# Substitutions in a minibinder against a Chloroflexota nucleotidyltransferase

A tryptophan lay at the centre of the binding site on the target, a nucleotidyltransferase from unclassified Chloroflexota. It shared a helix with a phenylalanine and several acidic residues, beside a short strand. The binder was a helical protein of 82 residues. All structures and binding effects described here came from computation, not from experiment.

Target sequence: MKKEKIAESNLSLVQKFKQRLSAITGDVQIILFGSTARGDATEGSDIDICIIVPNLDRNIRDIILEIAWELSFEGGRVIAPVIVERKEIETGLLRFSPFFQTVTKEGIRV

Starting binder: SREEILEVLEFRLRRNPEKIERMVEERAEEMGEEEALKDVLRTLARVALPGEDVGEIDRIVRENLDELREIFEEAKEAARRQ

Each mutant was built on, and compared with, the best design up to that point, called the template.

## Helices 2 and 3 and the aromatic patch

For A48->L, near the end of binder helix 3, the prediction was weaker binding. The alanine had only grazed target L65, and the mutant could not be placed reliably on the target. There may have been too little room for leucine.

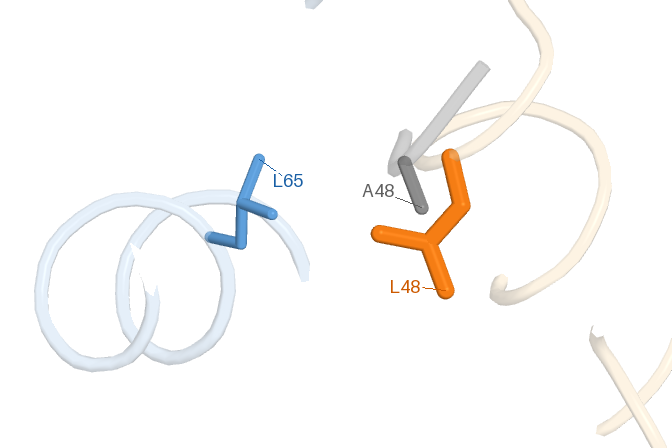
A48->L beside target L65, with the old side chain in gray, the new one in orange and the target's residues in blue. Throughout, dashed lines are the polar contacts of just the one model drawn; the description keeps to bonds found in a majority of the models.

With M23->H in helix 2, the verdict was a large predicted improvement, and this mutant became the template. Methionine had rested against target W69 and E70, whereas histidine lay against W69 and F73, and binder R12 gained a salt bridge to target E66. The flat imidazole ring probably suited these aromatic neighbours better than a flexible chain.

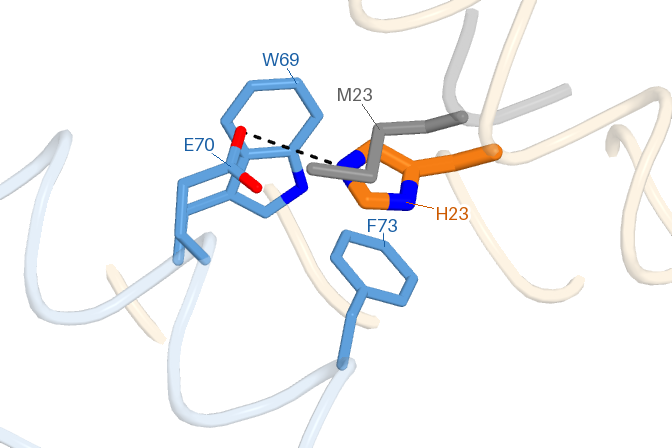
M23->H with target W69, E70 and F73.

The V40->F mutant, altered in helix 3, was computed to bind far worse. Valine had touched target F73, and phenylalanine reached W69 as well. Binder R12 gained contact with target L65 and binder K19 with target E70, but R12 lost its salt bridge to E66 and binder T43 left F73. The larger ring appeared to disturb the surrounding fit.

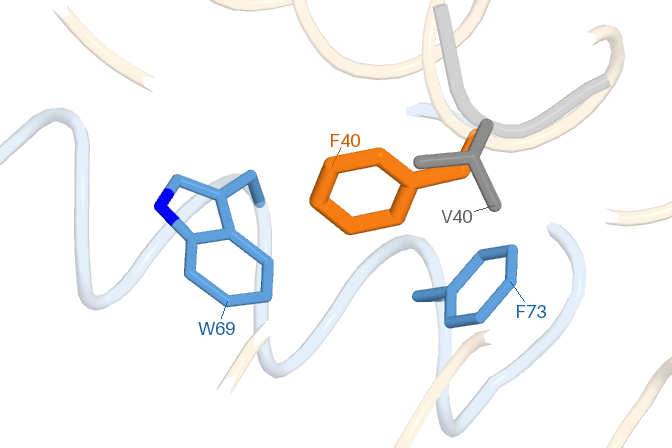
V40->F with target W69 and F73.

V40->Y also lost much of the predicted affinity. In place of valine's contact with target F73, it gave no dependable binding arrangement, again suggesting that an aromatic ring was too large here.

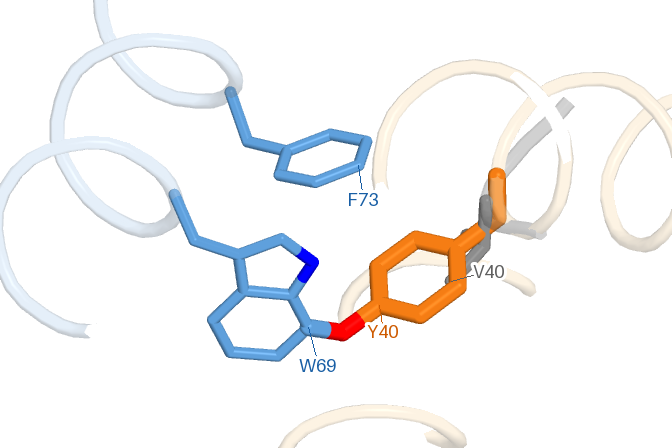
V40->Y with target W69 and F73.

With L44->M, one turn further along helix 3, predicted affinity was lower than the template's. Both side chains lay against target W69, so the contacts did not explain the decline.

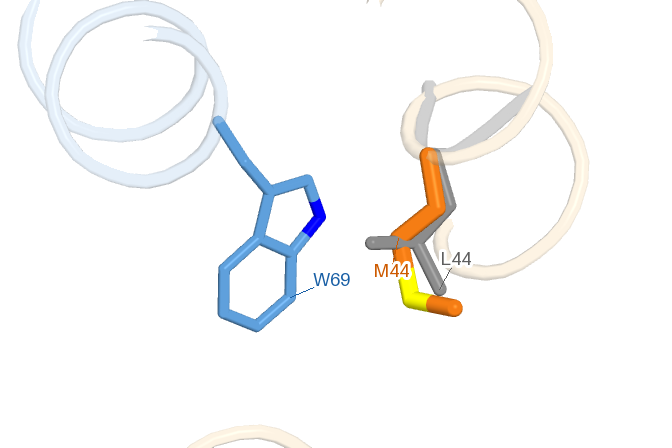
L44->M with target W69.

## The acidic face and its borders

R12->M, in helix 1, produced a gain in predicted binding and was carried forward. Arginine had formed a salt bridge with target E66, while methionine settled against W69. An uncharged, nonpolar chain seemed to suit the edge of the tryptophan better.

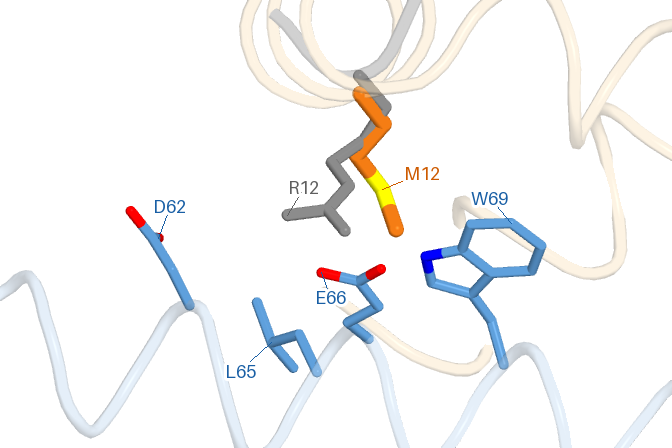
R12->M with target D62, L65, E66 and W69.

For R27->V, in helix 2, modelled binding deteriorated sharply. Arginine had lain against target F73, and the valine mutant had no well-defined position on the target. A short, branched side chain probably could not reach the ring, and valine is also less favourable in helices.

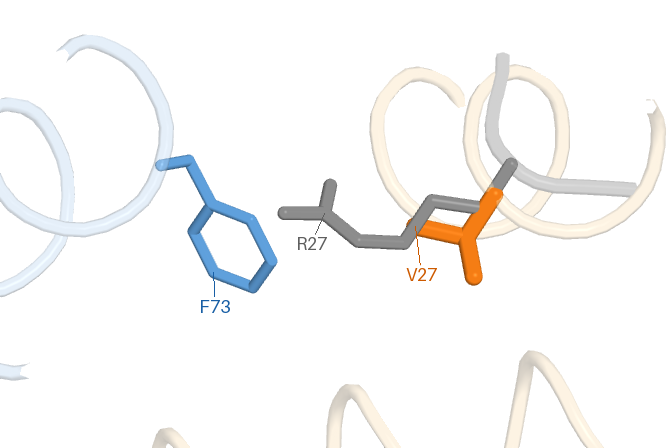
R27->V with target F73.

When R15->E was introduced in helix 1, the predicted result was impaired binding. Arginine had rested on target D62 and formed salt bridges with D62 and E66, whereas glutamate kept no lasting contact. The reversed charge was presumably repelled by these carboxylates.

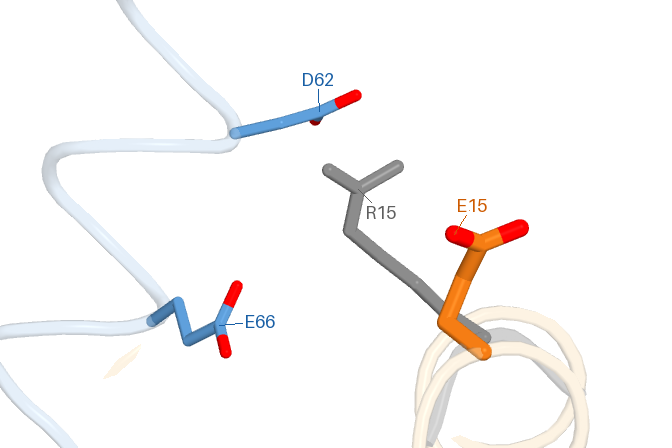
R15->E with target D62 and E66.

The N16->M mutant, changed in the loop after helix 1, was expected to bind less well. Both residues touched target W69. Binder R22 gained a salt bridge and binder H23 a hydrogen bond to target E70, but binder K19 lost its salt bridge there. Binder M12 also left W69, and binder L44 left target F73. Methionine seemed to rearrange its neighbours without adding an interaction of its own.

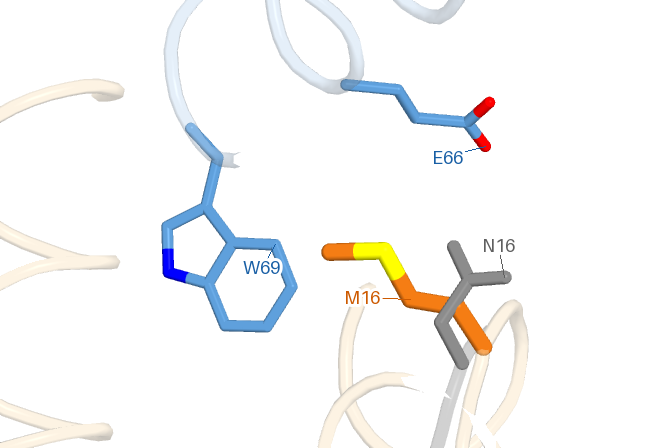
N16->M with target E66 and W69.

## Helix 3 and its flanking contacts

The double mutant K19->L and V47->F lost a large part of its predicted affinity. K19, in helix 2, had touched target W69 and formed salt bridges with E66 and E70. V47, in helix 3, had nestled among target A68, W69 and P81. No reliable complex emerged, and lost charge pairing could not be separated from crowding as the cause.

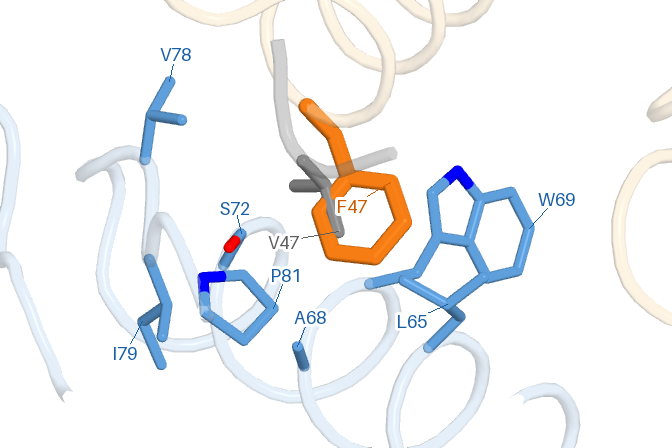
V47->F with nearby target residues, including A68, W69 and P81.

With V47->L alone, predicted affinity was far below the template's. The mutant found no convincing placement, which suggested that the recess formed by target A68, W69 and P81 held valine but could not accept a longer side chain.

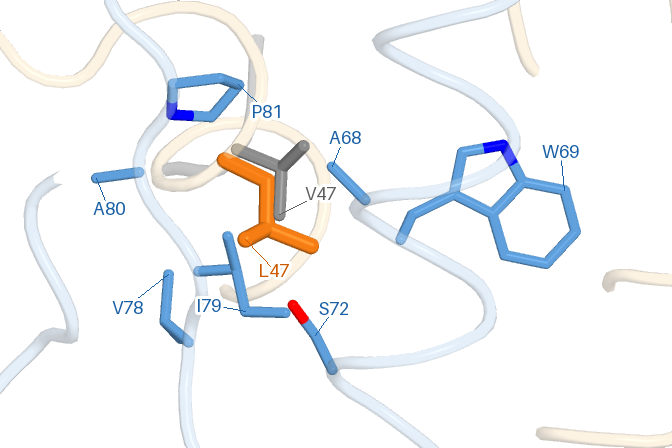
V47->L, laid onto the template's pose, with nearby target residues including A68, W69 and P81.

Together, R15->L and A48->E produced a large loss in computed binding. Leucine gave up arginine's salt bridges to target D62 and E66 and made no steady contact. Alanine had brushed target R61 and L65, while glutamate only brushed L65 and W69. Binder I20 also left W69, and binder P50 left target A80. Either substitution could have contributed.

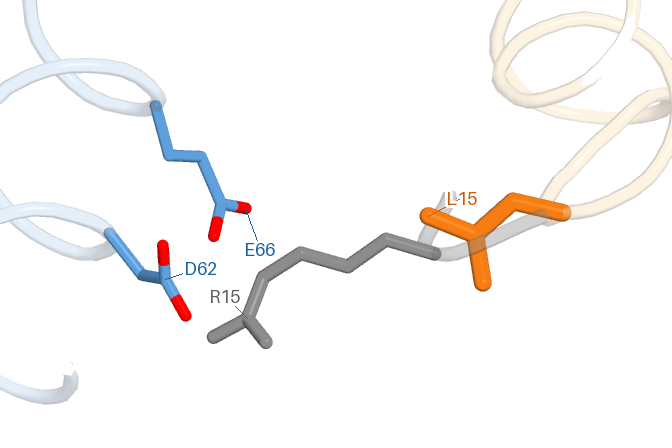
R15->L with target D62 and E66.

For L44->W, modelled binding fell steeply. Leucine had spanned target W69 and F73, whereas tryptophan touched L65 and W69. Binder H23 gained a hydrogen bond to target E70, and binder T43 and V47 reached W69 and L65, respectively. Given that methionine had also fared worse, leucine's particular shape seemed to matter more than added contact.

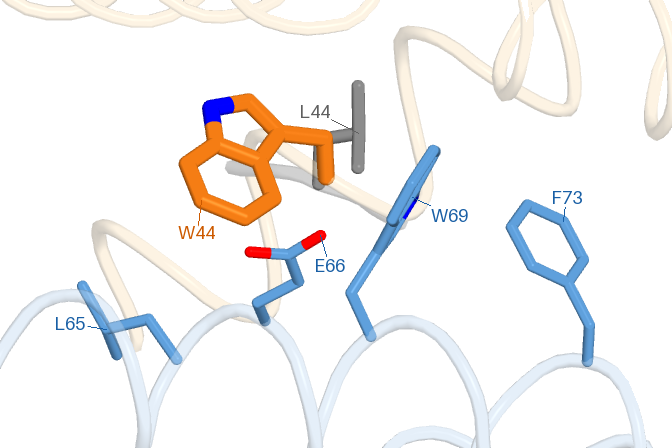
L44->W with target L65, E66, W69 and F73.

## Around the tryptophan and the strand

With N16->R in the loop, the verdict was improved predicted binding, and the template was updated. Asparagine had touched only target W69. Arginine kept that contact, lay along E66 and formed a salt bridge with it. Unlike methionine, it offered a positive charge as well as a long chain, a likely match for a tryptophan beside a glutamate.

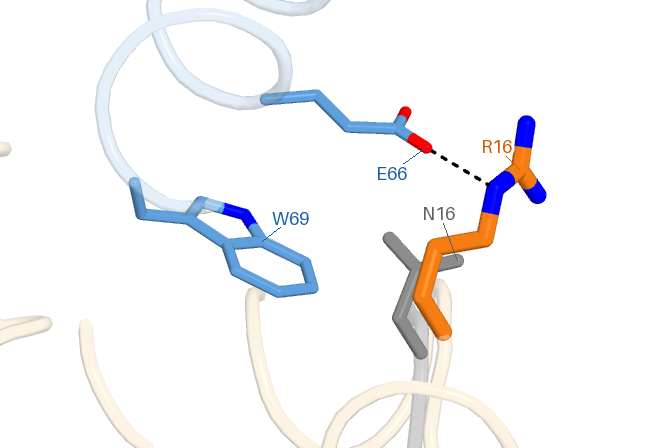
N16->R with target E66 and W69.

The M12->F mutant was predicted to bind more weakly. Methionine had touched target W69, and phenylalanine added L65. The extra contact did not account for the result, although a rigid ring may have fitted less easily than an aliphatic chain.

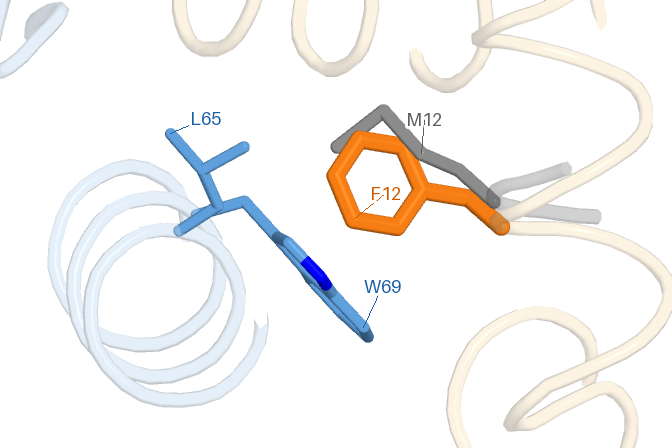
M12->F with target L65 and W69.

The combination of R46->P and V47->I lost affinity heavily in the prediction, leaving no trustworthy bound structure. Binder R46 had formed a salt bridge with target D46 and leaned on V78, while V47 had sat among target A68, W69 and P81. Proline could have distorted helix 3, and isoleucine could have overfilled the recess, but neither was tested alone.

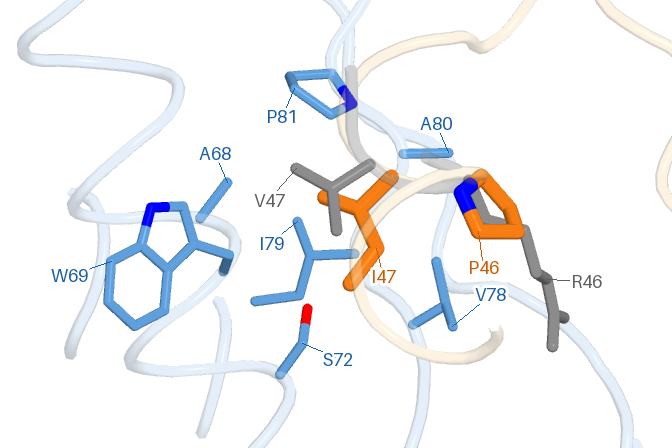
R46->P and V47->I, laid onto the template's pose, with nearby target residues including A68, W69, V78 and P81.

With F11->Y and M12->L together in helix 1, predicted affinity was higher, and both were retained. Tyrosine kept phenylalanine's contact with target D62 and added a hydrogen bond to it. Leucine only skimmed target W69, where methionine had rested, and binder R15 lost its salt bridge to target E66. The new hydroxyl was a plausible source of the gain, but neither substitution was isolated.

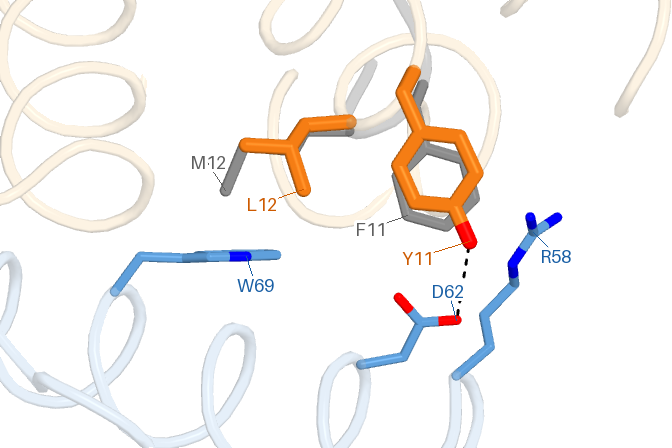
F11->Y and M12->L with target R58, D62 and W69.

## The interface as a whole

The best design carried F11->Y, R12->L (by way of methionine), N16->R and M23->H. Its interface was modelled with confidence, and its predicted binding was far better than that of the starting binder.

Final binder: SREEILEVLEYLLRRRPEKIERHVEERAEEMGEEEALKDVLRTLARVALPGEDVGEIDRIVRENLDELREIFEEAKEAARRQ

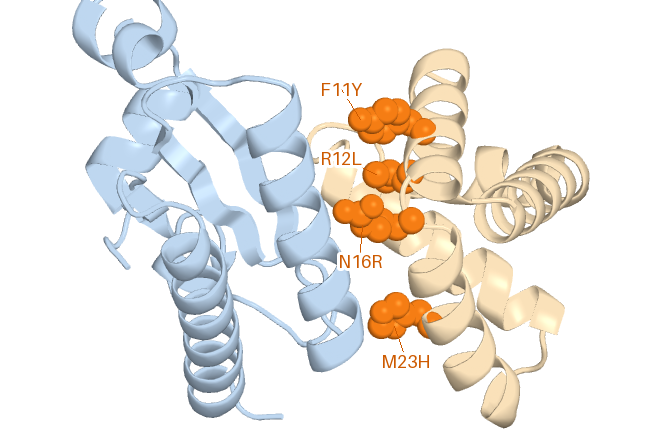
The final complex, with the target in pale blue, the binder in pale orange and the side chains that differ from the start as orange spheres.

The predictions favoured a close fit around target W69 and F73. Binder R16, K19, I20, L44 and V47 surrounded W69, while binder H23, R27, V40, T43 and L44 covered F73, with R27 also hydrogen bonding to its backbone. Valine was preferred at binder positions 40 and 47, leucine at 44 and alanine at 48. Position 23 favoured histidine, position 27 the long arginine, and position 12 a nonpolar, nonaromatic side chain.

Along the target's acidic face, the predictions favoured positive charges and hydrogen-bond donors. Binder Y11 and R15 engaged target D62, binder R16 and K19 paired with target E66, and binder H23 bonded to target E70. At the edge, binder R46 paired with target D46, and binder P50 rested on target A80 and V82.

The changes to avoid, on these predictions, were larger side chains at binder positions 40, 44, 47 and 48, a short one at 27, and loss of the positive charge at 15. Reaching more target residues was not, in itself, a sign of better predicted binding.